Designing a minibinder against a DUF3224 protein

The target is a DUF3224 domain-containing protein from Saccharothrix: MGTQAKSDFEILTWDQDALPGADGGVMATRTTSRHRLSGDIEGEAVAELLMAHAGETYAGIMGMFRVTGSIAGRSGTFVLRNNAVFESGAVRGEVSVVPGSATGELAGLSGDGEYRSEGTRAGVITLDYDLG

The starting binder has 64 residues: MSAKLRLENGLSAEKQEELKKDLEKKYGVSAEDIIVVLSEEVLEKNHPIGIFAKVLEAYKKYKQ

Backbone model:
């Protein structure tokens, strides 16, 4: 198995738009948000997300995180695919490194991970990764 | 730090004002025109997805 990175994250900005066609049914939105990452992954992540809201308590979430920073002292950028759910105040997501997206000292990065937030702007992410 | 939700411009000025007052009373958010903004105090205690989901549900009622 590879190495695990663990980091805290915190929302810095959150810009969300209701998408056209959101009438009496499921509301669709898109969001751009910036996050600070601290821990084994240090830096900033920009999220581009699409969400389908089923009432107040549930949303299906998909998109990507564009990360700039370092993993365990190795600097670069990389992209994580994001598939997540908001349910009753909590967010739980699964992420994976987009093959070929990593740059710099992180070139060749692969990995899968998950993140959680329990009702606040902050949460924890883990990534099981390999640098080839 | 900031969080905002932009709603579609589909309400009369009267309904926008009613929605603004309702959202401020129920959720402690501020609304100006078609943009709902969360204060830093609200963001410290709440994830924006949850609050904005409530705002979206309220908006649906006023849109009808």

At the site, the binder's first strand pairs with a target strand through backbone hydrogen bonds to L12, W14, Q16 and A18. The binder's third helix lies across target I11, W14, M27, M51 and F86 and reaches E56. All structures and binding effects here are computed, not measured. Each mutant is compared with the baseline, the best design so far.

Q: What does P48I do in the binder's third helix?

A: It is expected to reduce affinity. Binder P48 rests against target I11 and W14, and the mutant cannot be placed reliably. Proline's compact ring may both fit this surface and help start the helix.

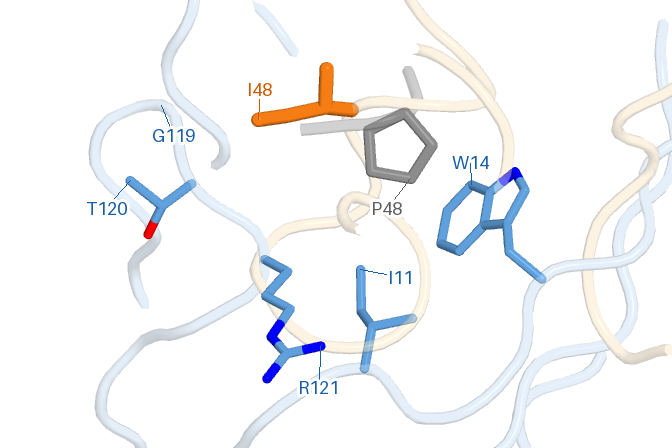
P48I overlaid on the earlier pose near target I11, W14 and T120, with the old side chain gray, the new one orange and target residues blue. The close-ups each come from a single predicted structure, whose polar contacts are dashed; the description keeps to bonds found in a majority of the models.

Q: How does K4R+K54Q+K63L fare, spanning the first strand and third helix?

A: Predicted binding is unchanged, so the baseline stays. Binder R4 keeps the backbone bonds to target W14 and Q16. Binder Q54 still touches target E56 without the salt bridge, L63 makes no lasting contact, and Y59 now meets target M27. That salt bridge seems dispensable, unless other changes offset its loss.

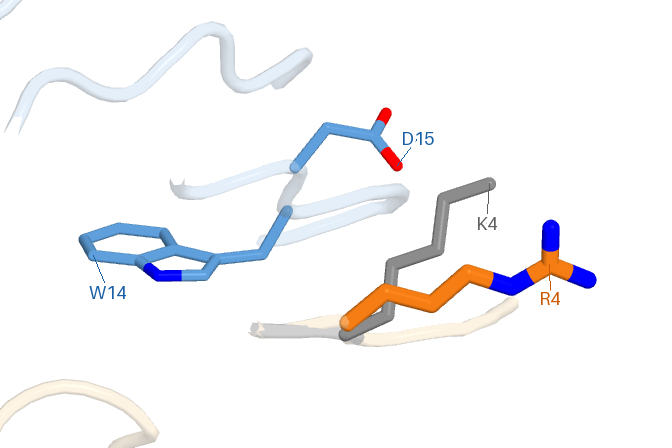
K4R beside target W14 and D15.

Q: What about R6K+E24F+V37E?

A: This mutant outperforms in silico and becomes the baseline. Binder K6 preserves the strand pairing with target Q16 and A18 and adds contact with D17, a suitable acidic neighbor for lysine. Binder positions 24, in the first helix, and 37, in the third strand, make no steady target contact but could influence the fold. No single replacement can be credited.

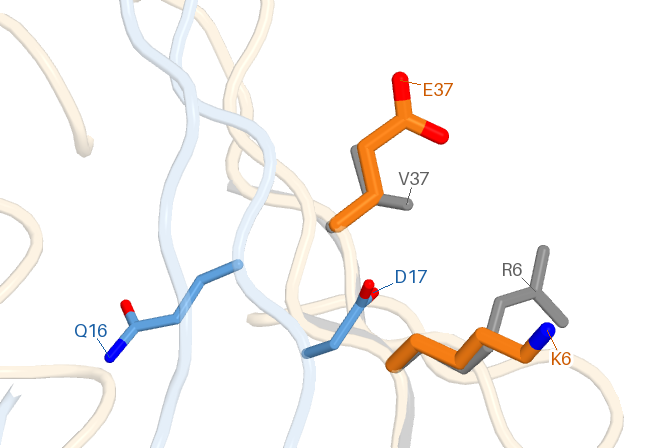
R6K and V37E, with target Q16 and D17.

Q: Does S2K+K4R, in the first strand, make a difference?

A: The calculation sees little, and neither replacement is kept. Binder R4 forms salt bridges with target D15 and D17, and binder E40 with target R121. However, binder position 2 loses its backbone bond to target L12, and binder M1 leaves R121. Gains and losses may cancel.

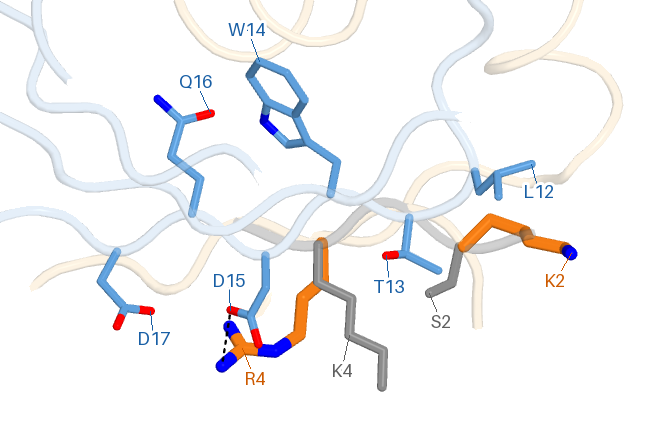
S2K and K4R along target L12 through D17.

Q: And K4R alone?

A: Predicted binding is again unchanged, and the baseline stands. Arginine adds a salt bridge to target D15, but such surface pairs often contribute little because water competes for both charges.

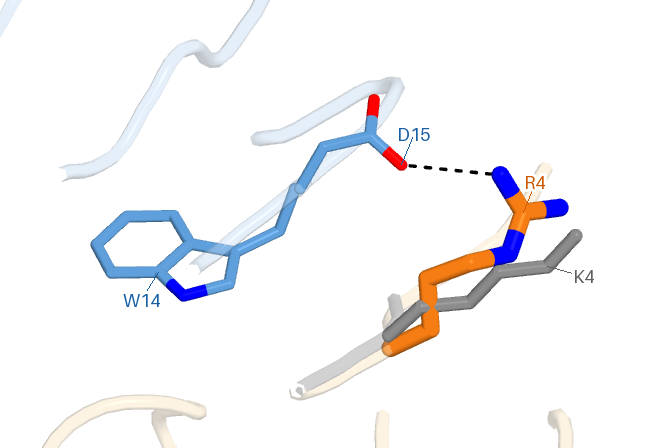
K4R with target W14 and D15.

Q: What follows from L5F+E44Y, in the first strand and second helix?

A: Predicted binding is reduced. Binder L5 lies against target Q16, while E44 only grazes target T120 and R121. The mutant has no dependable pose, and either aromatic ring could be responsible.

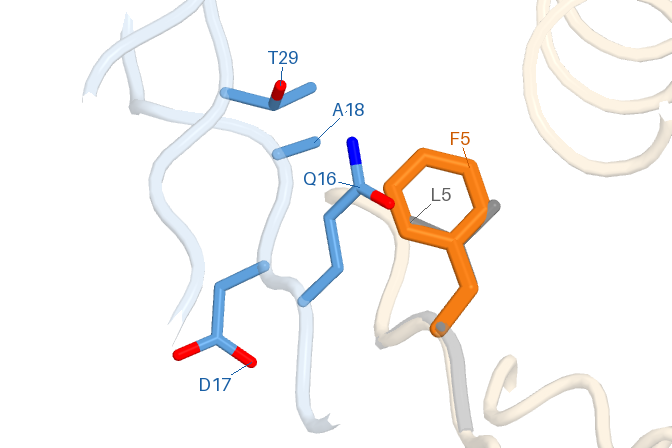
L5F near target Q16, D17, A18 and T29.

Q: How does I49T affect the third helix's interface?

A: It is expected to reduce affinity greatly. Binder I49 nestles among target W14, M51 and F86, whereas the mutant's placement is uncertain. Smaller, polar threonine probably underfills this greasy patch and buries a hydroxyl without a partner.

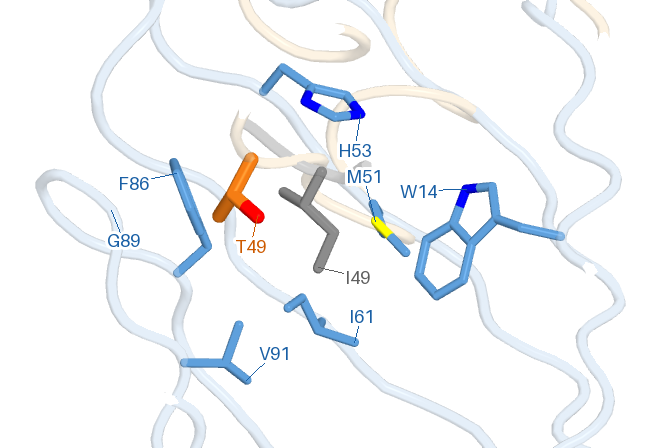
I49T overlaid on the earlier pose, among target W14, M51, I61 and F86.

Q: What happens next door, with G50S?

A: Predicted binding holds level, and glycine stays. Binder G50 only skims target E56 and F86. Serine settles against F86, so there appears to be room for a small side chain, but little reward.

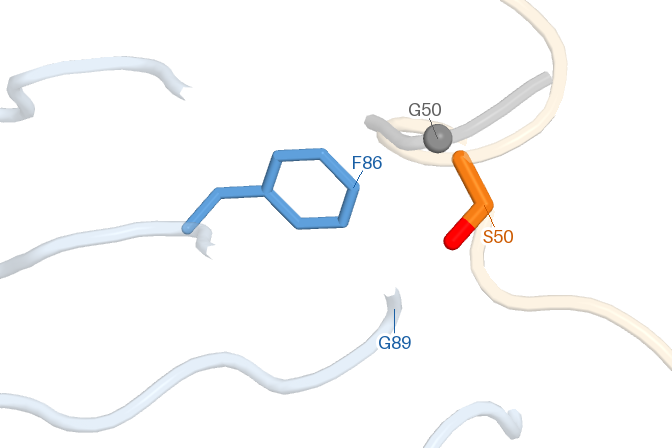
G50S beside target F86 and G89.

Q: How does M1W+L5Q+K6Y fare at the binder's N-terminal end?

A: It is strongly disfavored by the calculation. Binder M1, L5 and K6 touch target R121, Q16 and D17, respectively, and no clear binding mode emerges once they are replaced. The strand pairing may be disturbed, though the individual effects cannot be separated.

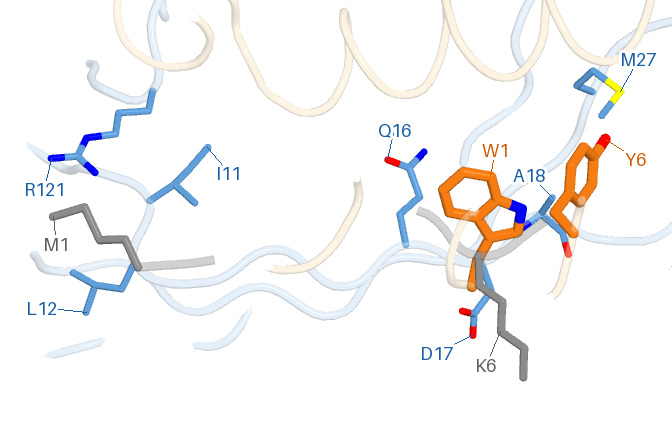
M1W and K6Y overlaid on the earlier pose, with target L12, Q16, D17 and R121.

Q: What does L5W do by itself?

A: It underperforms in silico. Leucine's contact with target Q16 gives way to an unresolved pose. Tryptophan may be too bulky, but smaller glutamine also appears in a disfavored mutant, so leucine's particular shape and hydrophobicity may be what count.

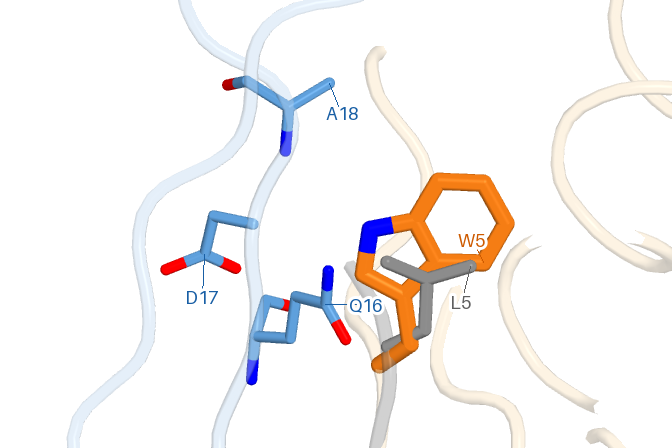
L5W near target Q16, D17 and A18.

Q: What does adding a hydroxyl through F52Y do?

A: Predicted binding is reduced. From the third helix, binder F52 leans on target W14 and Q16; with tyrosine, the complex is uncertain. The hydroxyl may crowd this spot or be costly to bury.

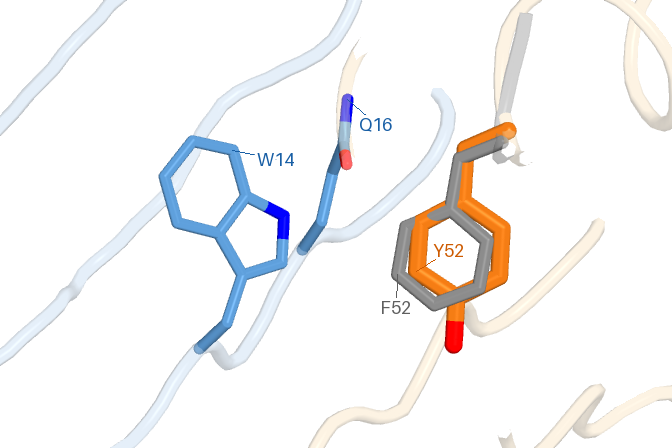
F52Y beside target W14 and Q16.

Q: What is the effect of L5T+E57F?

A: The pair is expected to reduce affinity. In the baseline, binder L5 meets target Q16, and E57, on the third helix, meets target G55 and E56. The mutant's contacts cannot be trusted, and losing leucine could explain the result without any harm from F57.

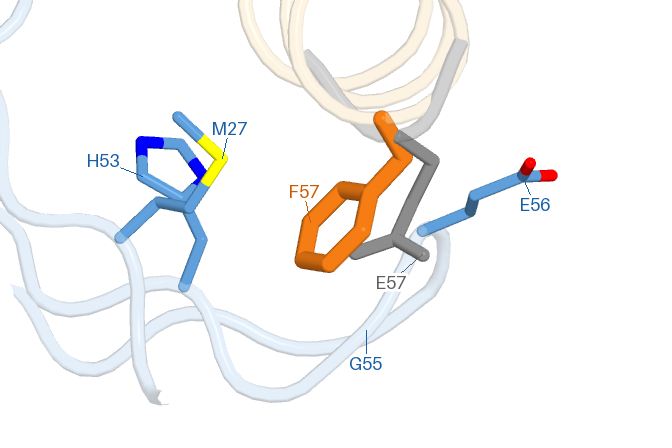
E57F near target M27, H53, G55 and E56.

Q: How does K4R+S30V fare, in the first and second strands?

A: Predicted binding is improved, and both replacements enter the baseline. Binder R4 forms a salt bridge with target D15, and binder E40 with target R121, but both bridges have appeared before without benefit. Since K4R alone is neutral, S30V seems to matter, by itself or with R4. Position 30 has no steady target contact; valine's preference for strands may stabilize the binder.

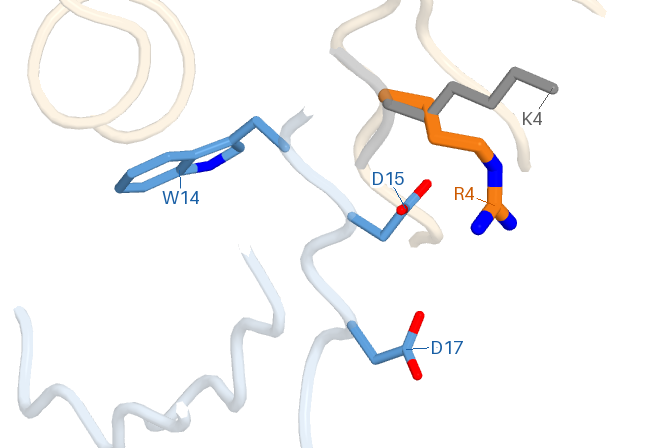
K4R with target W14, D15 and D17.

Q: What does the charge reversal E8K do in a binder loop?

A: It underperforms by a wide margin in silico. Binder E8 only brushes target A18 through G21, and the mutant finds no convincing pose. Such light contacts do not explain so large a drop.

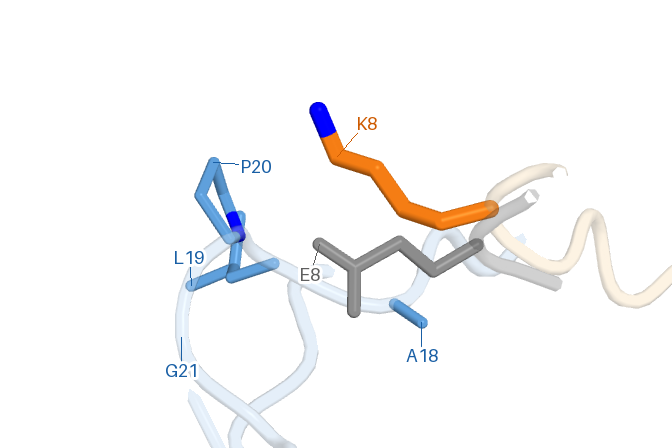
E8K beside target A18, L19, P20 and G21.

Q: How about K60L, late in the third helix?

A: The calculation disfavors it. Binder K60 lightly touches target G24 and G25, whereas leucine rests on M27. That hydrophobic contact may not make up for losing an amine able to approach the target loop's backbone.

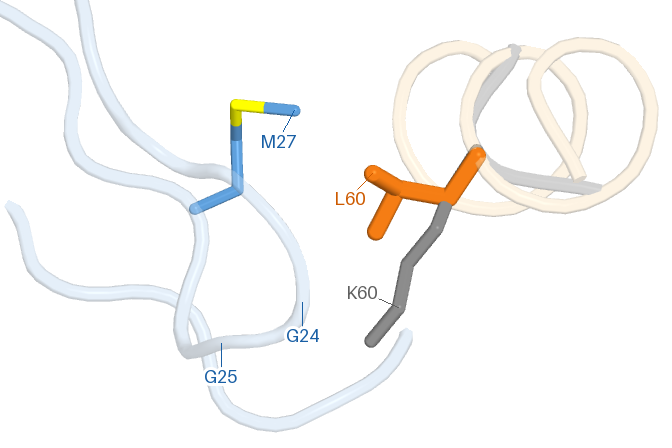
K60L near target G24, G25 and M27.

Q: What happens with F52V?

A: Predicted binding is sharply reduced. The ring that meets target W14 and Q16 is gone, and the binder's position becomes unclear. Together with F52Y, this suggests a need for a large, wholly nonpolar side chain. Valine is also a poor helix former.

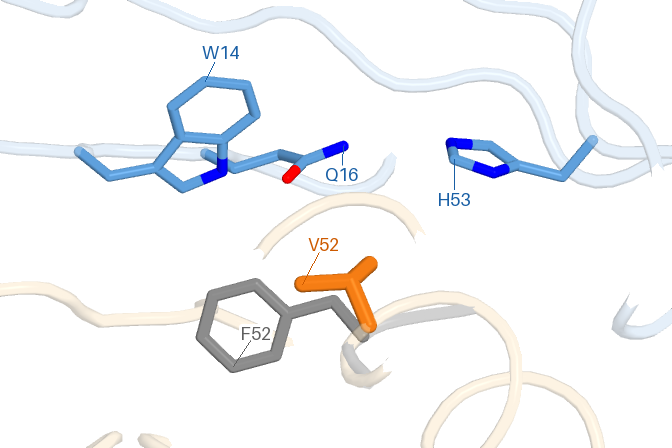
F52V with target W14, Q16 and H53.

Q: What does D33G do in a binder loop?

A: It is expected to enhance affinity greatly, and it is kept. Neither residue makes steady target contact. Elsewhere, binder E8 gains a hydrogen bond to the backbone of target G21, while binder L43 loses contact with target R121. The effect looks indirect: glycine may let the loop turn with less strain.

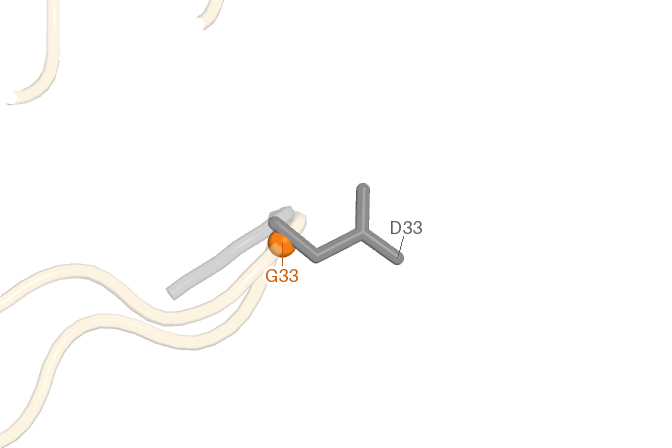
D33G, with no target residue close enough to be drawn.

The best design carries K4R+R6K+E24F+S30V+D33G+V37E, has a confidently predicted interface, and far outperforms the start in silico: MSARLKLENGLSAEKQEELKKDLFKKYGVVAEGIIVELSEEVLEKNHPIGIFAKVLEAYKKYKQ

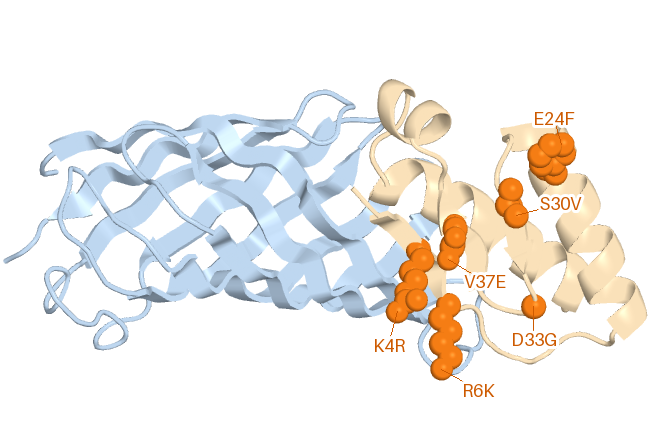
The final complex, with the target pale blue, the binder pale orange and side chains that differ from the start as orange spheres.

Against this target, the predictions favor a binder strand whose positions 2, 4 and 6 pair with the backbone of target L12 through A18. They prefer leucine at binder position 5 and accept basic residues at 4 and 6, near target D15 and D17. On the binder's helix they favor proline at 48, hydrophobic isoleucine at 49 and phenylalanine at 52, gathered around target W14. At the margins, binder E8 and K60 suit the target loop around G21 and G25.

The calculations argue against shrinking binder positions 49 and 52 or making them polar, putting aromatic bulk at 5, and reversing the charge at 8. Extra salt bridges alone bring little predicted gain, whereas V30 and G33, outside the interface, are favored, perhaps because they help the binder hold its shape.